Biochemist: What surface of the target does this antibody Fv cover?

Structural biologist: Mostly beta strands and their adjoining loops, with a mix of charged and hydrophobic side chains. The target is an ACT domain-containing protein from Nitrososphaerota. Every structure and binding effect we discuss is computed, not measured.

Biochemist: The target sequence is: MSRRRLLVRLSNSYEAVLKLLLFAKQGRISLRELHLKSDDDEISAEMVVEAPPEKVDWFVKKASGSPIVIECRSLE

The starting antibody is: VH: EVQLVESGGGLVQPGGSLKLSCAASGFTIIVKYIHWVRQASGKGLEWVGRILSKSNNYATAYAASMRGRLTISRDDSKNTAFLQMNSLKSDDTAMYYCVIRNNDTLSQWGQGTLVTVSS VL: DIVMTQSPLSLSVTPGEPASISCRSSQSLELFPNVDMLEWYLQKPGQSPQPLIYLASSRASGVPDRFSGSGSGTDFTLKIIRVEAEDAGTYYCMQTLKKRHTFGQGTRLEIK

A model of the two together, with the target as the first chain:
């Protein structure tokens, strides 16, 4: 188990946020914090998660492959 | 090999119009964000605008200095982006770069195409 | 728009010596706590720009570890531990906090 911060940029839609959360649920990622900010075009998200490193890596890859996710990256 | 090639630059009179093209090869642009950046001779870089992907409804944003005079568009089937410039002024004279943003940075730059606005 | 101001505008450095370039923004670039939307780019003579740093301190792919970025809020620094001849060119900071991005005016690095 490790605590990781993720930066995610999404399309500005409810569906984008819902799919992001669905990916986290599917990966059994423990979501500790979720902060969202939006402008007209995009939603920026900070996610603080707890999960084994391999599950976090899976989540980042899953989100990054989705067309509604502009970027998803682990912060250090 | 991944490349971006700009074309359509040249000499144009003040008040004129010009359309630049950015052709991508070695990858597809359909999920990519495309930016335009310009640089006047001997000067710094100036971000001009960008167009998002189809999944973001091709949303555009433009620099304040270019407001109302630019249209950025793309044709994903031709793997090409465009910059339409209208009402050109002498201070629009610059090298224009087409740039792909990856997740982190403006990562892939073309060689640029020169636009000269002169009477 | 966010105004980005670099200093110095020009510097000349002997190979092997350190270099430091400052970038200040007219408003905070902090999107989330300790997440600052600041990037650094290098344009070598006769070339298109290339990325160096993103998120203020993260090195882009393939960038040597002699380059480091630091700072937060409105004050940022790019450092080169030991300058090499290939580092010559103009360095730019750019904010990506707003959808309308803005560059600093550039810092010319010359190698003695």
């Amino acid at each position: 188990m490790s605590r990781r911060r993720l930066l995610v940029r999404l399309s500005n839609s409810y569906e984008a946020v819902l799919k992001l959360l669905l990916f986290a649920k599917q990966g059994r990622i423990s979501l500790r914090e979720l902060h969202l900010k939006s402008d007209d075009d995009e939603i920026s998200a900070e996610m603080v998660v707890e999960a084994p490193p391999e599950k976090v890596d899976w989540f980042v890859k899953k989100a990054s492959g989705s067309p509604i996710v502009i970027e998803c990256r682990s912060l250090e | 090999e991944v490349q971006l090639v700009e074309s359509g630059g040249g000499l144009v009179q003040p008040g004129g119009s010009l359309k630049l093209s950015c052709a991508a090869s070695g990858f597809t642009i359909i999920v990519k964000y495309i930016h335009w950046v310009r640089q006047a001779s001997g000067k710094g870089l100036e971000w001009v605008g960008r167009i998002l992907s189809k999944s973001n409804n091709y949303a555009t944003a433009y620099a304040a200095s270019m407001r109302g005079r630019l249209t950025i568009s793309r044709d994903d089937s031709k793997n090409t982006a465009f910059l339409q410039m209208n009402s050109l002024k002498s201070d629009d004279t610059a090298m224009y770069y087409c740039v792909i943003r990856n997740n982190d940075t403006l990562s892939q730059w073309g060689q640029g195409t020169l636009v000269t606005v002169s009477s | 728009d966010i105004v980005m101001t670099q200093s110095p505008l020009s510097l000349s450095v002997t190979p092997g010596e350190p270099a430091s370039i400052s970038c200040r923004s007219s408003q905070s670039l902090e999107l989330f706590p300790n997440v600052d939307m600041l990037e650094w780019y290098l344009q070598k003579p006769g070339q298109s720009p290339q990325p160096l740093i993103y998120l203020a301190s993260s090195r882009a792919s393939g960038v040597p570890d002699r380059f480091s970025g630091s700072g937060s809020g409105t004050d940022f620094t790019l450092k080169i531990i030991r300058v090499e001849a290939e580092d010559a060119g103009t360095y730019y900071c750019m904010q990506t906090l707003k959808k309308r991005h803005t560059f600093g005016q550039g810092t010319r690095l010359e190698i003695k």

Numbering runs sequentially along each chain, without an antibody scheme. We call antibody residues heavy or light; the others belong to the target. What does light Phe32→Asp do?

Structural biologist: It is predicted to diminish binding sharply. This CDR-L1 phenylalanine lies against Leu7, His35, Lys37, Ser44, Ala45 and Glu46. A small, charged aspartate probably cannot replace that broad ring, though the mutant cannot be placed reliably, so its contacts are unknown. The starting design remains the incumbent, the best so far and the basis for the next mutant.

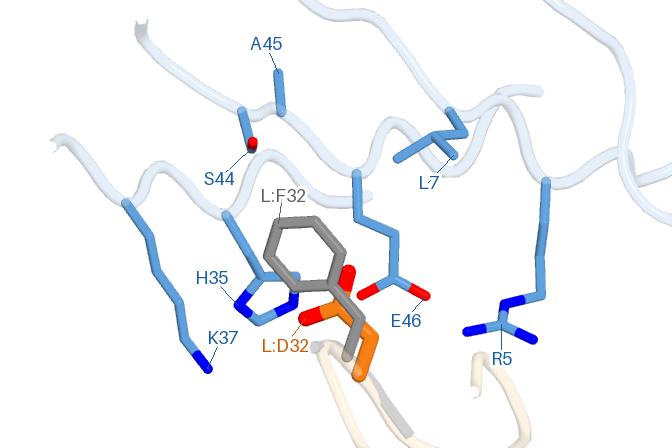
Light Phe32→Asp is laid onto the earlier pose, with the old side chain gray, the new one orange, and target residues including Leu7, His35 and Lys37 blue. Only one of the repeated predictions is pictured each time, with dashes for its possible hydrogen bonds; a bond that most other predictions lack is treated as absent in the text.

Biochemist: What about heavy Ser55→Tyr + light Met37→Val?

Structural biologist: Predicted affinity is about the same, so the incumbent stays. In CDR-H2, tyrosine still rests on Pro67 but trades serine's hydrogen bond to that residue's backbone for one from its own backbone to Ser11. In CDR-L1, methionine only grazes Arg9, and valine makes no lasting contact.

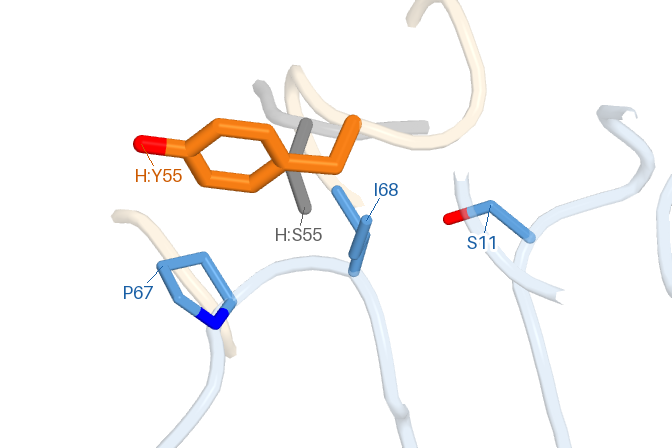
Heavy Ser55→Tyr is shown with target Ser11, Pro67 and Ile68.

Biochemist: And heavy Tyr33→Trp + light Tyr54→Trp?

Structural biologist: The pair is computed to be unfavorable and is dropped. Heavy Tyr33 in CDR-H1 sits against Ile70, while light Tyr54, a framework residue, contacts and hydrogen-bonds to Arg73. The bulkier rings may fit poorly, but the mutant's pose is uncertain and neither change can be blamed alone.

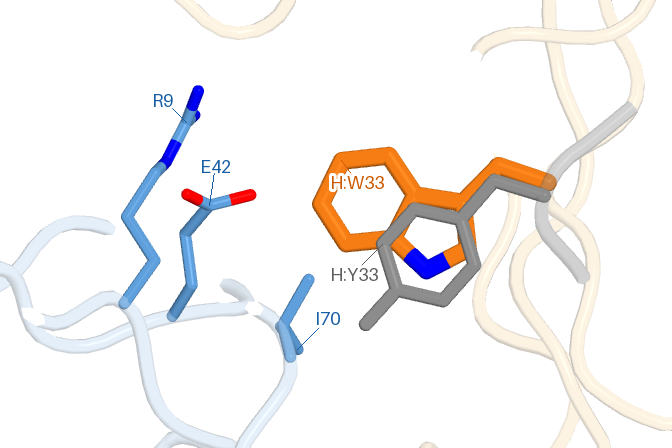
Heavy Tyr33→Trp is shown with target Arg9, Glu42 and Ile70.

Biochemist: How does heavy Val31→Arg fare?

Structural biologist: It is predicted to boost binding greatly, and this mutant becomes the incumbent. Valine at this CDR-H1 position has no stable contact, whereas the longer arginine reaches Pro67. Heavy Tyr33 and heavy Leu52 also settle against Glu42, and the heavy Ser55 backbone bonds to Ser11. These gains apparently outweigh losing the hydrogen bond from heavy Asn56 to Ser11 and the salt bridge from light Lys99 to Asp40.

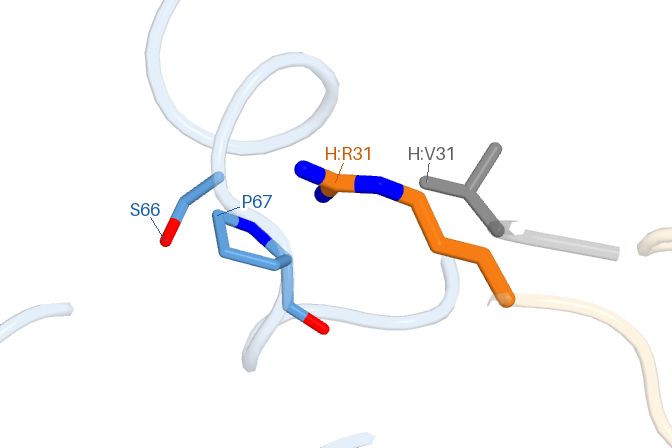
Heavy Val31→Arg is shown with target Ser66 and Pro67.

Biochemist: What happens with heavy Asn103→Asp + light Pro33→Tyr?

Structural biologist: Predicted affinity is much lower, so neither is kept. Heavy residue 103, in CDR-H3, moves from Glu71 to Arg73, while light residue 33 in CDR-L1 retains its backbone bond to Arg5. The antibody shifts, separating heavy Arg50 from Asp41 and heavy Tyr33 from Glu42, and bringing heavy Arg101 near the likewise positive Arg73. That rearrangement may explain the loss, but either change could drive it.

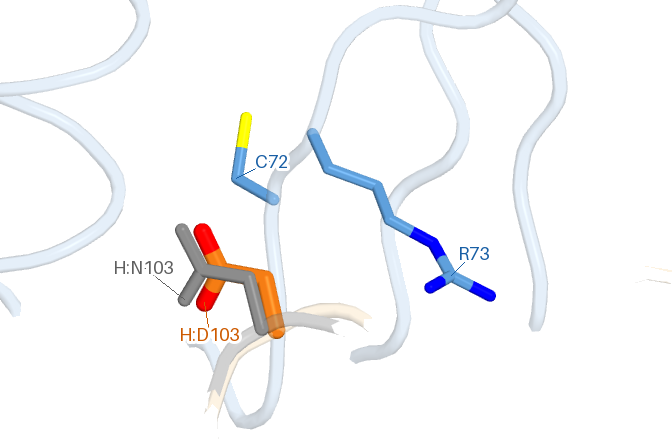
Heavy Asn103→Asp is shown with target Cys72 and Arg73, the old binder laid onto the new pose.

Biochemist: And heavy Asn102→Ala?

Structural biologist: It is computed to be roughly neutral, and the incumbent stands. This CDR-H3 position is marginal either way: asparagine brushes Arg9, alanine Glu71. Elsewhere, gains and losses seem to cancel. For example, heavy Arg31 gains hydrogen bonds to the Ser64 and Ser66 backbones, while heavy Leu52 leaves Glu42 and heavy Asn103 no longer rests on Glu71.

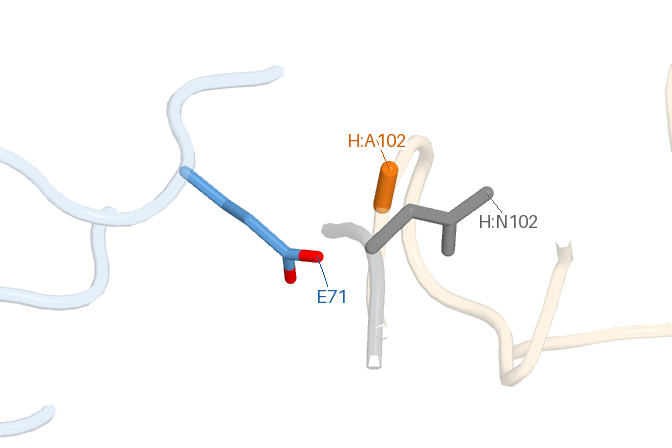
Heavy Asn102→Ala is shown with target Glu71.

Biochemist: What does heavy Tyr33→Leu do?

Structural biologist: It is predicted to diminish binding, so tyrosine stays. The ring lies against Glu42 and Ile70, with a hydrogen bond to Glu42; leucine only skims Ile70. The pose moves, and heavy Arg50 loses its salt bridge to Asp41. The flat ring may help seat the heavy chain.

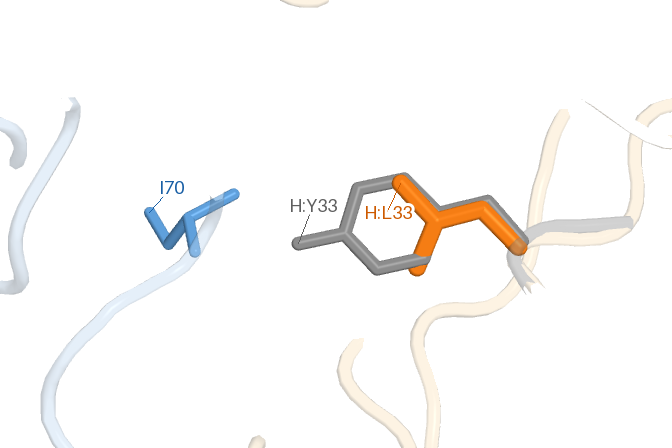
Heavy Tyr33→Leu is shown with target Ile70, the old binder laid onto the new pose.

Biochemist: How about light Leu55→Ile?

Structural biologist: Predicted affinity is lower, and the change is dropped. This CDR-L2 leucine nestles against target Leu7, whereas isoleucine makes only glancing contact with Arg73 and Leu75. Both are hydrophobic, so shape is the likely issue: isoleucine branches closer to the backbone.

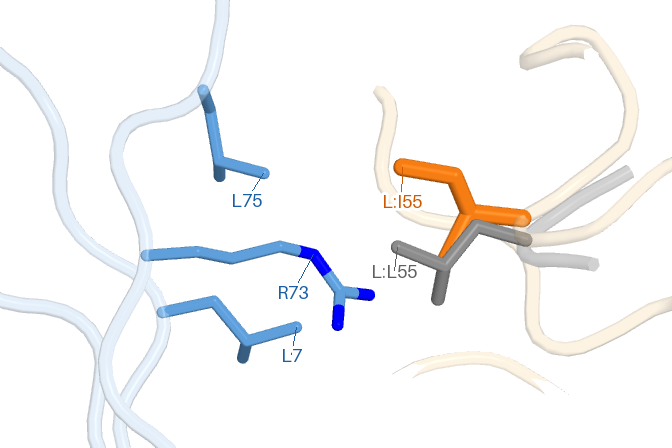
Light Leu55→Ile is shown with target Leu7, Arg73 and Leu75.

Biochemist: And heavy Arg50→Leu?

Structural biologist: That is computed to be strongly unfavorable, leaving the incumbent in place. This CDR-H2 arginine forms a salt bridge with Asp41 in an acidic target loop. Leucine cannot pair with that charge, a plausible cause, although there is no dependable model of how the mutant sits.

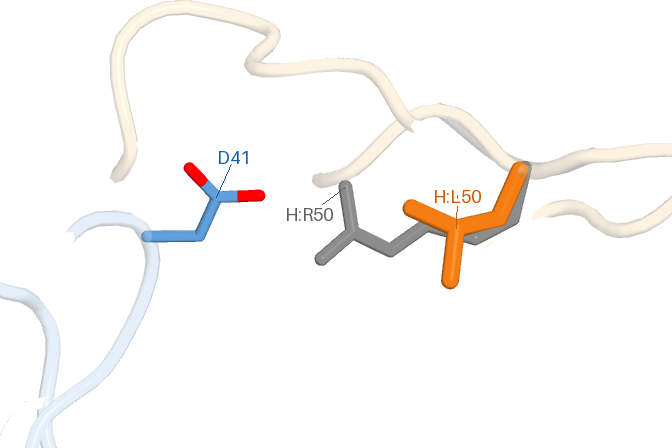
Heavy Arg50→Leu is laid onto the earlier pose beside target Asp41.

Biochemist: What about heavy Ser55→His + heavy Asn102→Ala?

Structural biologist: Together they are predicted to boost binding, and both enter the incumbent. Histidine keeps the backbone bond to Ser11 and leans on Pro67 instead of hydrogen-bonding to it; alanine just brushes Glu71. Heavy Arg31 gains bonds to the Gly65 and Ser66 backbones and heavy Asn56 regains Ser11, though heavy Tyr33 loses Glu42. Alanine alone is neutral, which points to histidine or the combination. Tyrosine at heavy 55 makes similar contacts in a mutant that gains nothing, so simply putting a ring on Pro67 seems insufficient.

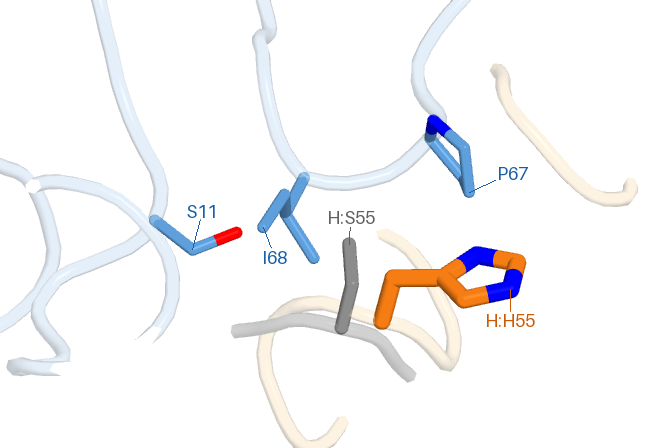
Heavy Ser55→His is shown with target Ser11, Pro67 and Ile68.

Biochemist: What happens with heavy Asp104→Trp?

Structural biologist: Predicted affinity is much higher, making this the incumbent. The CDR-H3 aspartate forms a salt bridge with Arg73 but also sits near the negative Glu71. Tryptophan preserves the backbone bond to Glu71 and spreads across Leu7, Arg9, Glu71, Cys72 and Arg73. Long charged side chains have hydrocarbon stretches that a ring can cover. That packing, perhaps with relief of the repulsion, appears to outweigh the salt bridge.

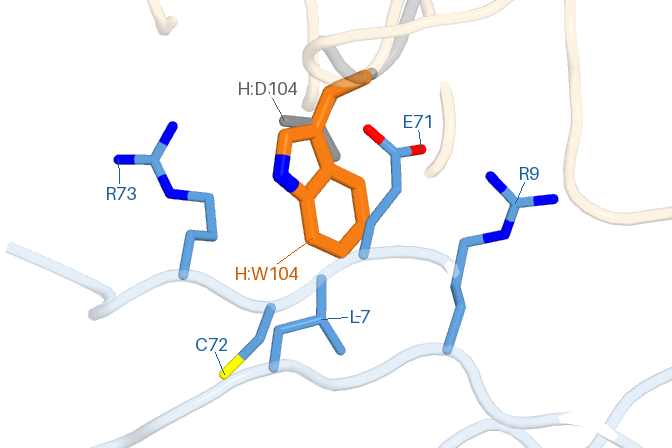
Heavy Asp104→Trp is shown with target Leu7, Arg9, Glu71, Cys72 and Arg73.

Biochemist: How does light Tyr54→Glu fare?

Structural biologist: It leaves predicted affinity essentially unchanged, so tyrosine is retained. Glutamate still lies along Arg73 and replaces the hydrogen bond with a salt bridge. The cost of stripping water from the charges may offset their attraction.

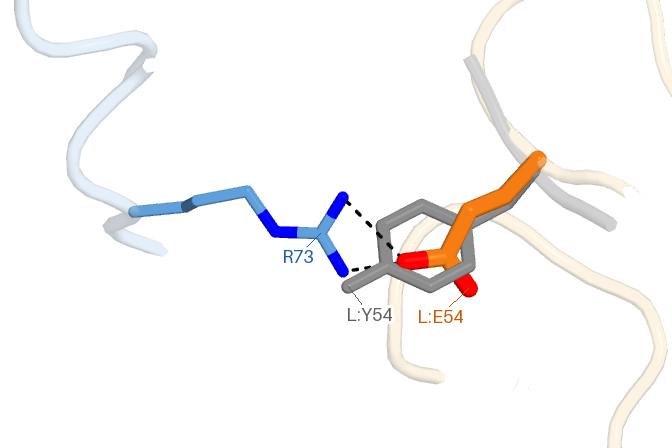
Light Tyr54→Glu is shown with target Arg73.

Biochemist: And heavy Tyr33→Phe + heavy Arg50→Ser?

Structural biologist: This mutant is computed to be unfavorable and is set aside. Phenylalanine maintains the contact with Ile70, but serine loses Asp41, and heavy Asn56 comes off Ile70. The missing salt bridge is the likelier cause, though the pair does not isolate it.

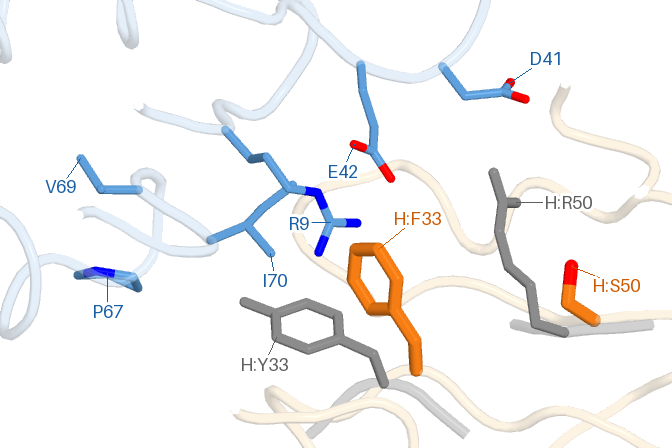
Heavy Tyr33→Phe + heavy Arg50→Ser is shown with target residues including Asp41, Glu42 and Ile70.

Biochemist: What about heavy Arg50→Gln + heavy Ala102→Lys?

Structural biologist: They are predicted to diminish binding severely, and neither is kept. Glutamine makes no persistent target contact, while lysine, like alanine, only grazes Glu71. Heavy His55 also loses its bond to Ser11. Every mutant lacking heavy Arg50 fares worse, suggesting that its charge pairing matters, but the contacts do not clearly explain why the serine mutant suffers less.

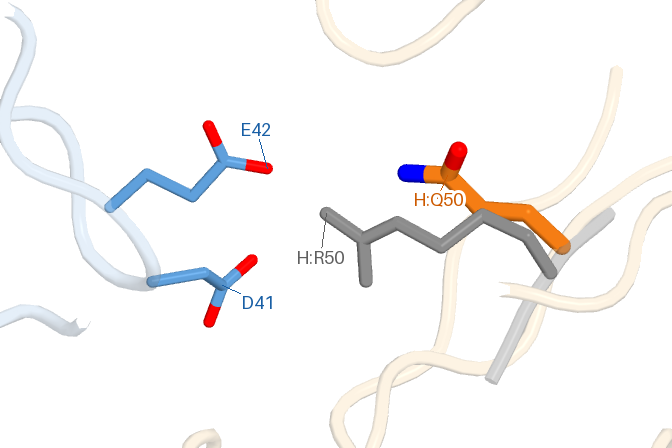
Heavy Arg50→Gln is shown with target Asp41 and Glu42.

Biochemist: What does heavy Trp104→Asn do?

Structural biologist: Predicted affinity is far lower, so tryptophan stays. Asparagine holds the backbone bond to Glu71 but gives up all the ring's packing. Both residues are uncharged, so tryptophan's advantage probably comes from covering the surface more than from merely avoiding repulsion.

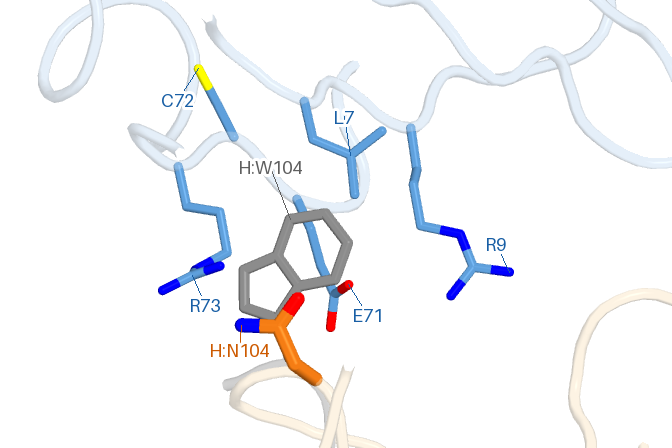
Heavy Trp104→Asn is shown with target Leu7, Arg9, Glu71, Cys72 and Arg73.

Biochemist: Which design comes out best overall?

Structural biologist: The one carrying heavy Val31→Arg + heavy Ser55→His + heavy Asn102→Ala + heavy Asp104→Trp. Its predicted affinity is far higher than the starting design's, and its interface is modelled with confidence.

Its sequence is: VH: EVQLVESGGGLVQPGGSLKLSCAASGFTIIRKYIHWVRQASGKGLEWVGRILSKHNNYATAYAASMRGRLTISRDDSKNTAFLQMNSLKSDDTAMYYCVIRANWTLSQWGQGTLVTVSS VL: DIVMTQSPLSLSVTPGEPASISCRSSQSLELFPNVDMLEWYLQKPGQSPQPLIYLASSRASGVPDRFSGSGSGTDFTLKIIRVEAEDAGTYYCMQTLKKRHTFGQGTRLEIK

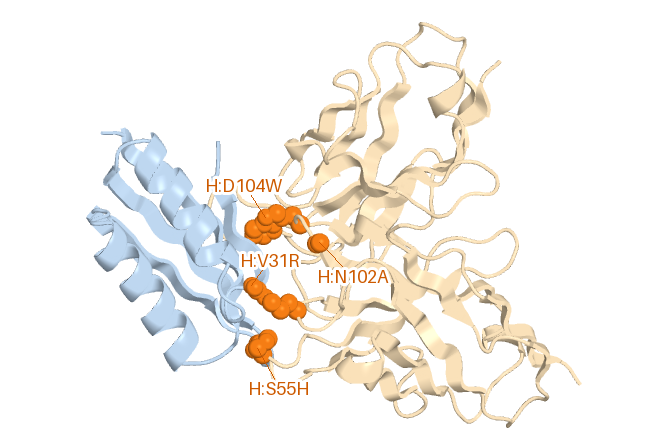
The whole final complex shows the target in pale blue, the binder in pale orange, and side chains that differ from the start as orange spheres.

Biochemist: So what does this target want from a binder?

Structural biologist: The predictions favor broad aromatic side chains on the strands: heavy Trp104 over Leu7, Arg9 and Glu71 through Arg73, and light Phe32 over the patch around His35 and Lys37. They favor arginine at heavy 50 to pair with Asp41, and at heavy 31 to reach Pro67 and the backbone of Ser64 through Ser66. Supporting these are heavy Tyr33 on Ile70, light Leu55 on Leu7, and heavy His55 on Pro67, the last in combination with heavy Ala102. Light 54 accepts tyrosine or glutamate beside Arg73.

They disfavor small polar replacements for the two main rings, removing heavy Arg50, leucine at heavy 33 and isoleucine at light 55. Two other setbacks apply only as pairs: heavy Tyr33→Trp + light Tyr54→Trp, and heavy Asn103→Asp + light Pro33→Tyr. Overall, the predictions favor matching charge at Asp41 and close-fitting packing across the strands.